Student: The target is a holin: MKNQFLFTASGAIGAFLVSAFHFLYGDDPIRYSAILFYLMLIALDWIGGYRASKIDGSYASEYGIKGAFRAVFLLLAPAMGHLIDQILGTPGIVFGFLTAAFALHIWKSMTANIVRAGWGKWVPEWALNTVSDEIEHKIARATKRIQEKEKYLKEDDA

The starting minibinder is: DPTLLDVVFKLVELSFEVDDDDEDFFDVMGAFFALFFSPEIFLDANPENDGNLYDNFNDAAKNGSGGGNAVAASLFRFAASKLDDVAERREKKQ

Predicted structure:
């Protein structure tokens, strides 16, 4: 009877996930592939950011927690677009815009993190030019974190 | 008064500017979740609704003096106010 519970639970989980996906992202089958690709971008950005933070010494434990909140936000942003489309009666205009805008944003962040992680030789020249501002922004943020850590350590020793 | 799309576009603009180590990070995230779970967004229209959920919610809030309707009406305004506060703080930094 343990197999009946596992089979029933697996079927219930699958039905819930399909229903949740259709509620959040709509019924268009092409969106399964689009959201899967979008999730891969989020995962690669998170992995690259973690690696880069460990290399330059800017990592703090709260980075993972804030990263999780950001990941949930990024996942739900296209869903908000789909829900607005249903309110407005439009054919996926807001969903398409938010998905594309955030996908581009995540891609730029992912690419910048890959460069910071020391994997920049895998990044083509045109991509480096596209994300140069984001790379500079992430380096400045990491430097500020390090300076703030040093400031607090000096104050605590006083 | 801001429209739904005005609030959404401001949220998107600020979400691109605010990093996870920024002091405004949790304010922007809080505004997003309040907006997402507001009746204007999360409670998709009943099939009998014409897609004017915002107008229907306002009508219910006017007719109902119950705390539940007042709380739901305040989520959208909370999100809009929070995003305006964040935008003002960031302009002062520049």

Tutor: Every structure and every effect on binding here is a computational prediction, not a measurement.

Student: Evaluate L35V: better binder, worse binder, or equivalent?

Tutor: A far worse binder, by prediction. Leu35, in the binder's second helix, only grazes target Met80, yet with valine no reliable complex emerges. Valine is shorter and less favorable in helices, so it may unsettle the binder; that slight contact alone doesn't explain the drop. The starting design remains the parent, the best design so far.

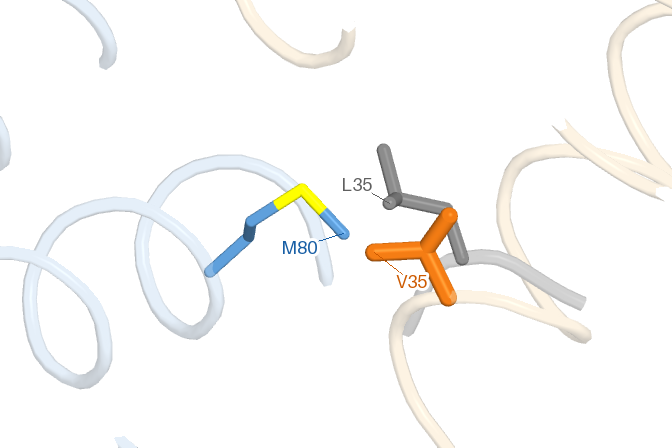
L35V beside target Met80, with the old side chain gray, the new one orange and target residues blue. Only one of the repeated predictions is pictured each time, with dashes for its possible hydrogen bonds; the text goes by what most predictions agree on, which may be fewer bonds.

Student: Does M29L+F32V make this a better or a worse binder?

Tutor: A much worse one, as modelled. In the parent's second helix, Met29 rests on target Phe73, while Phe32 reaches target Phe73, Leu76, Ala77 and Met80. The variant cannot be placed with confidence. Valine probably covers too little of that hydrophobic patch, though neither substitution is tested alone.

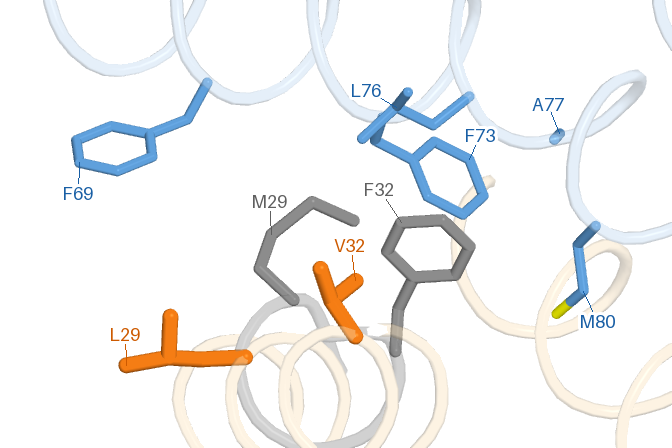
M29L+F32V with target Phe69, Phe73, Leu76, Ala77 and Met80.

Student: If the parent acquires F16S+V71I+K93R, which way does binding move?

Tutor: Sharply downward, the prediction says. Phe16, in the binder's first helix, lies against target Ala101, Phe102 and His105, whereas Val71 and Lys93 in its fourth helix make no lasting contact. No clear binding mode survives, and trading the aromatic ring for a small polar serine is the likeliest cause.

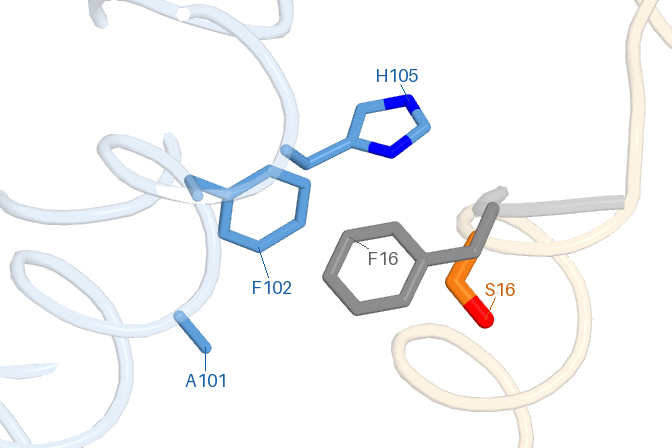
F16S with target Ala101, Phe102 and His105.

Student: Claim: the V8I+F25D+L35Y variant and the parent bind about equally. True or false?

Tutor: False; the variant is predicted to bind far worse, with no dependable placement. In the parent, Val8 touches target Ile84, Phe25 lies across target Lys66, Phe69 and Arg70, and Leu35 skims target Met80. Aspartate might complement the positive charges but cannot replace a ring's packing. Any of the three substitutions could contribute.

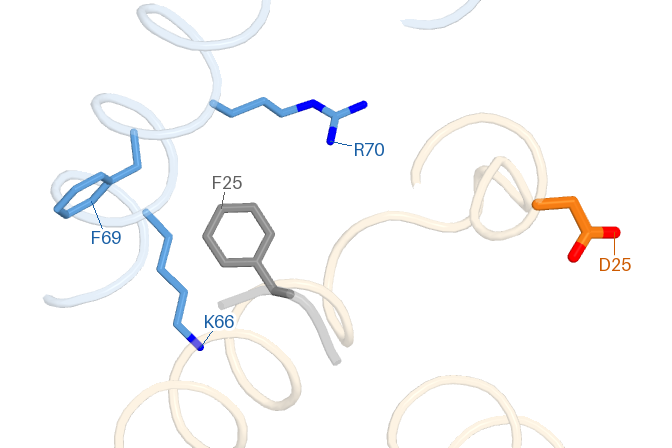
F25D with target Lys66, Phe69 and Arg70.

Student: Identify the impact of F32L+D44N on binding strength.

Tutor: Predicted strength falls steeply, and the complex becomes uncertain. Binder Asp44 has no regular partner on the target, so suspicion falls on the loss of Phe32. Leucine is still hydrophobic, which suggests that the target patch around Phe73 and Met80 also needs the ring's breadth.

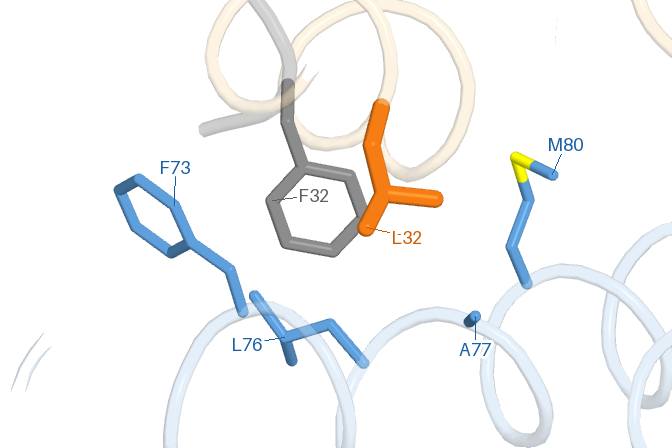
F32L with target Phe73, Leu76, Ala77 and Met80.

Student: Evaluate D6E+S15V+F16S: better, worse, or equivalent?

Tutor: Far worse in predicted binding. All three sit in the binder's first helix: Asp6 has no consistent contact, Ser15 meets target Phe73, and Phe16 covers the target patch around Phe102. The variant finds no convincing fit. Both steps containing F16S fare badly, which implicates it without isolating it.

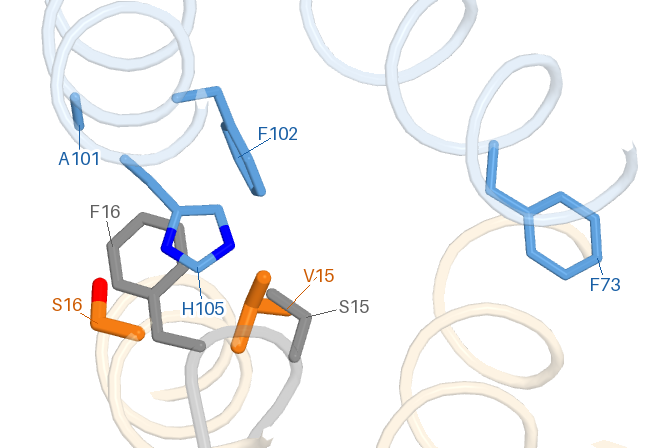
S15V+F16S with target Phe73, Ala101, Phe102 and His105.

Student: Does I41L+D44S give a better or a worse binder?

Tutor: Neither; computed binding stays comparable. Late in the binder's second helix, Ile41 touches target Met80, Leu83 and Ile84, while its leucine replacement meets Leu83 and Ile87. Ser44 gains a contact with target Ile87, and binder Tyr54 reaches target Ile87 and Leu88, but binder Asp20 loses a backbone hydrogen bond to target Lys66. Gains and losses seem to cancel, and the parent is kept.

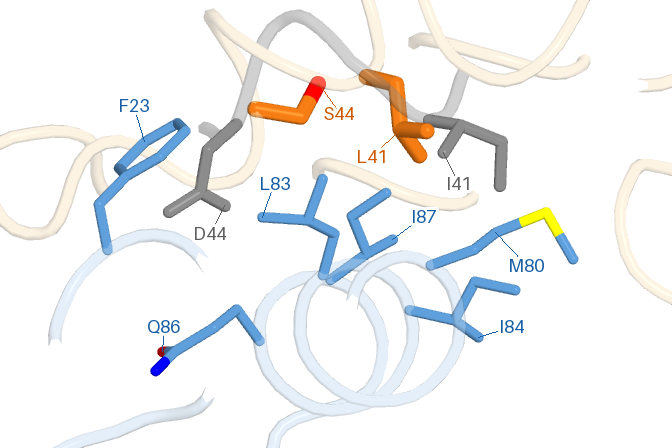
I41L+D44S with target Met80, Leu83, Ile84 and Ile87.

Student: Suppose the parent acquires M29W. Where does binding go?

Tutor: Downward, by prediction. The binder's flexible Met29 fits against target Phe73, and with tryptophan there the placement is unreliable. The large, rigid ring is probably hard to accommodate, even beside an aromatic partner.

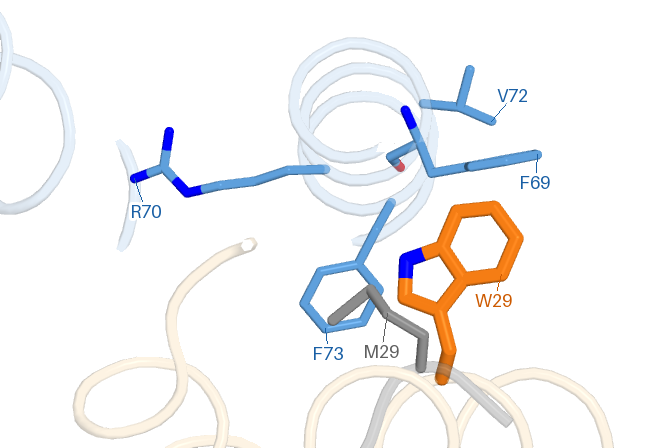
M29W with target Phe69, Arg70, Val72 and Phe73.

Student: True or false: D19A+L35E binds about as well as the parent?

Tutor: False; it is expected to bind far worse, and no trustworthy complex forms. Asp19, in a binder loop, makes a hydrogen bond to target His137 and a salt bridge with target Arg141, which alanine's side chain cannot do. Glutamate meanwhile brings a charge near hydrophobic target Met80. Since L35V alone is so damaging, the loop may not be to blame.

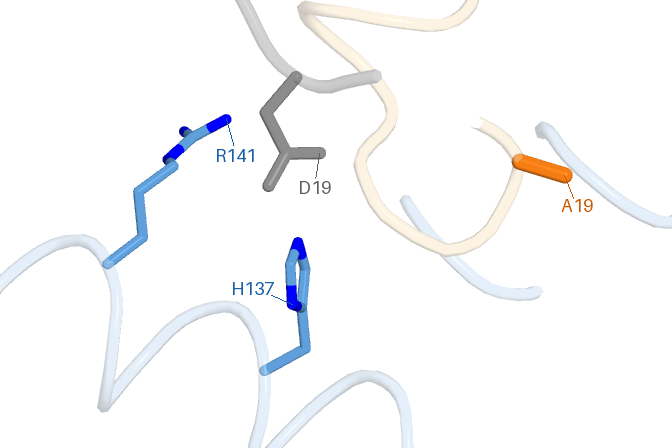
D19A with target His137 and Arg141.

Student: What is the impact of S15W on binding strength?

Tutor: Modelled strength decreases greatly. The binder's small Ser15 sits against target Phe73, and the tryptophan variant has no well-defined position on the target. The surfaces probably approach too closely here to admit so much bulk.

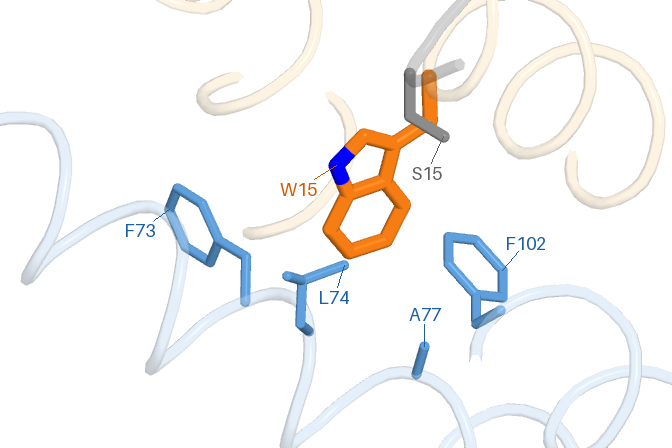
S15W with target Phe73, Leu74, Ala77 and Phe102.

Student: Evaluate L43R: better binder, worse binder, or equivalent?

Tutor: A better binder, by prediction. Leu43, late in the binder's second helix, has no stable contact, whereas arginine leans on target Ile87. Its long stem can plausibly pack while its charged tip stays in water. Binder Asp20, Phe33 and Pro39 gain contacts with target Arg70, Leu76 and Ile87, respectively, although binder Phe36 loses target Leu76 and Leu83, and the backbone hydrogen bond to target Lys66 goes. This variant becomes the parent.

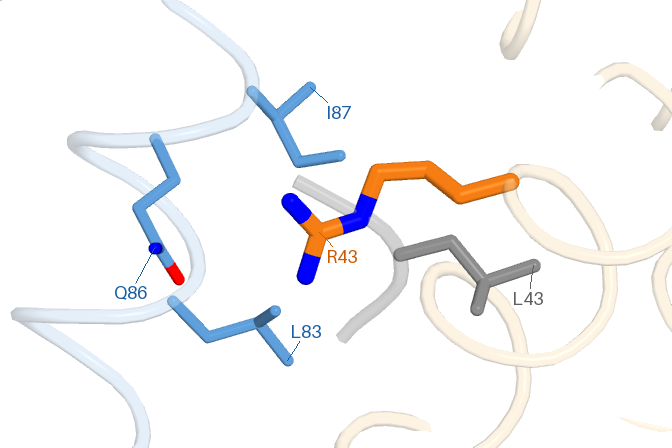
L43R with target Leu83, Gln86 and Ile87.

Student: Does F26D+E40L+R77S turn this parent into a better or a worse binder?

Tutor: A better one, as computed. Binder Glu40 touches target Leu83; leucine keeps that contact and adds target Phe23, plausibly suiting these nonpolar neighbors better than a charge does. Binder Phe26 rests on target Lys66 and Phe69, while aspartate merely brushes Lys66. Binder position 77 stays off the interface, and the loop loses its links to target His137 and Arg141 through Asp19 and Asp20, respectively. No single substitution can be credited, and all three carry forward.

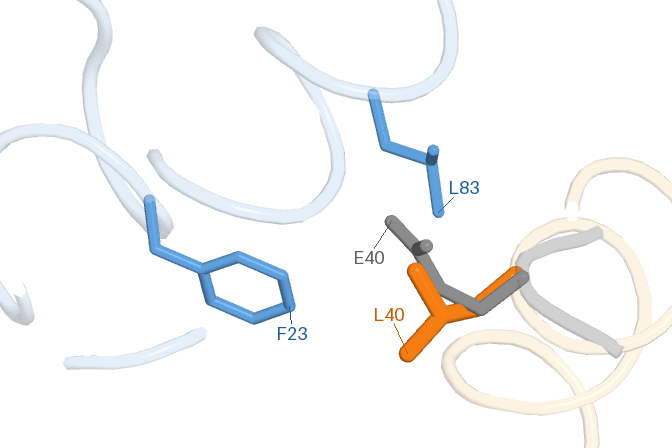
E40L with target Phe23 and Leu83.

Student: If the parent takes on V8F+L35Q, which direction does binding move?

Tutor: Far downward, according to the prediction, leaving no credible complex. Binder Val8 meets target Ile84, and Leu35 now sits properly against target Met80. Phenylalanine may crowd the first contact, and polar glutamine may weaken the second.

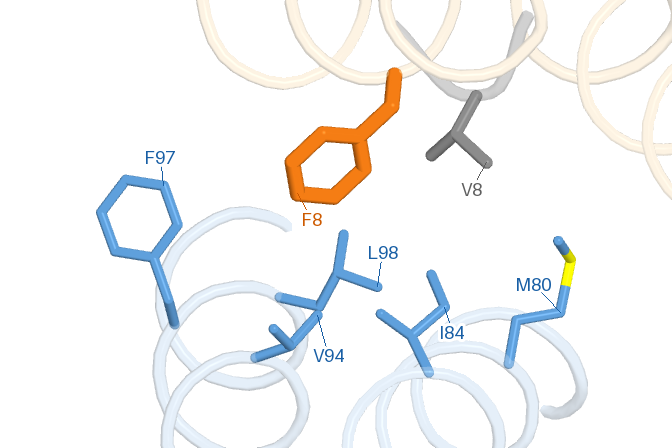
V8F with target Met80, Ile84, Phe97 and Leu98.

Student: Claim: F25L+L35N+L53K and the parent bind about equally. True or false?

Tutor: False; modelled binding is far worse, and the variant's position is unresolved. In the parent, Phe25 lies on target Lys66 and Arg70, Leu35 on target Met80, and third-helix Leu53 on target Ile87. Removing a ring and making two hydrophobic contacts polar probably erodes packing, though each substitution's share is unknown.

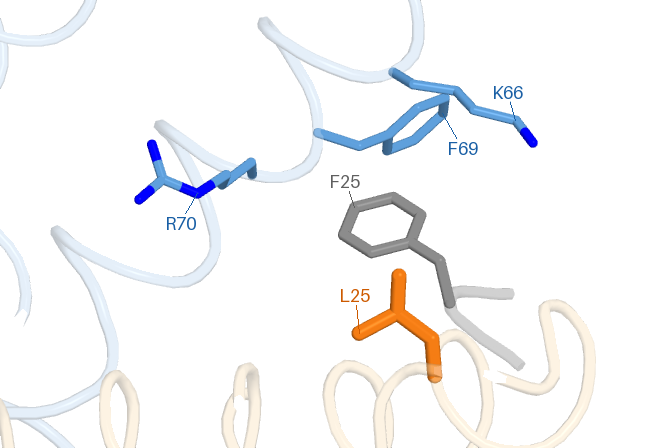
F25L with target Lys66, Phe69 and Arg70.

Student: Identify the impact of D1G on binding strength.

Tutor: Predicted strength is essentially unaffected. Neither aspartate nor glycine at the binder's N-terminus holds on to the target. Binder Asp19 shows a hydrogen bond to target His137 again and touches target Arg141, with no evident benefit, so the parent stays.

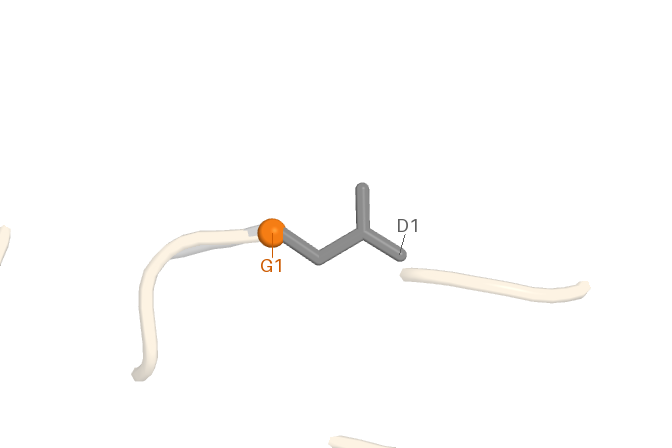
D1G, with no target residue near enough to draw.

Student: Evaluate D20R+P39L: better, worse, or equivalent?

Tutor: Better in predicted binding, and both substitutions are kept. Binder Pro39 touches target Leu83 and Ile87; leucine extends that to Met80 and Ile84, and may also steady the second helix. In the loop, Arg20 keeps aspartate's contacts with target Lys66 and Arg70 but brings a like charge near Arg70, which now forms a salt bridge with binder Asp19. Binder Leu4 and Phe36 gain target Ile84 and Leu76, respectively, while Tyr54 loses target Ile87. Leucine's packing is the easier explanation, but this step doesn't separate the two.

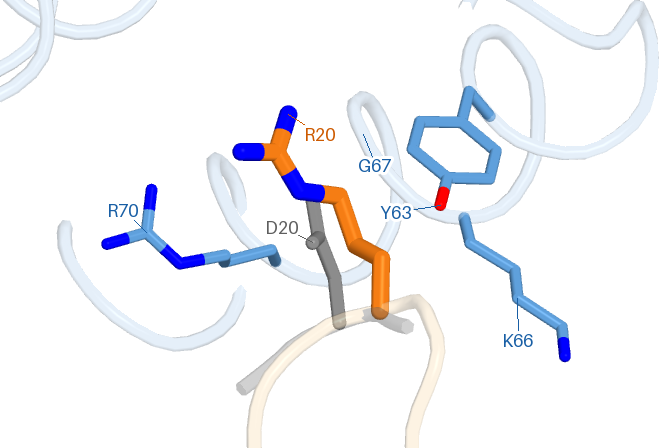
D20R with target Tyr63, Lys66, Gly67 and Arg70.

Student: Which design is best overall?

Tutor: The one carrying D20R+F26D+P39L+E40L+L43R+R77S, predicted to bind far better than the start, with a confidently modelled interface: DPTLLDVVFKLVELSFEVDRDDEDFDDVMGAFFALFFSLLIFRDANPENDGNLYDNFNDAAKNGSGGGNAVAASLFSFAASKLDDVAERREKKQ

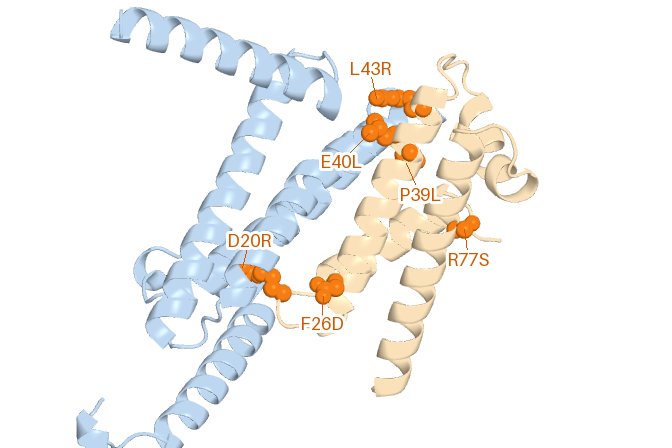
The final complex, with the target pale blue, the binder pale orange and side chains that differ from the start as orange spheres.

Student: What does this target want from a binder?

Tutor: The predictions favor two helices presenting a closely fitted hydrophobic face. That means aromatic rings at binder positions 16, 25 and 32, facing the target around Phe102, Arg70 and Phe73, respectively, although those rings are only changed in combinations. Binder Phe33 and Phe36 extend this surface. Beside target Phe73, a small Ser15 and a flexible Met29 are preferred, and against target Met80, Leu35.

Around target Leu83 and Ile87, the favored design has leucines at 39, 40 and 53, plus Arg43, which ends up hydrogen-bonded to target Gln86. Binder positions 1, 20, 26, 41, 44 and 77 appear more tolerant.

The predictions argue against tryptophan at 15 or 29, against replacing Leu35 even with valine, and, less directly, against shrinking the rings at 16, 25 and 32 or putting polar side chains on the central hydrophobic face.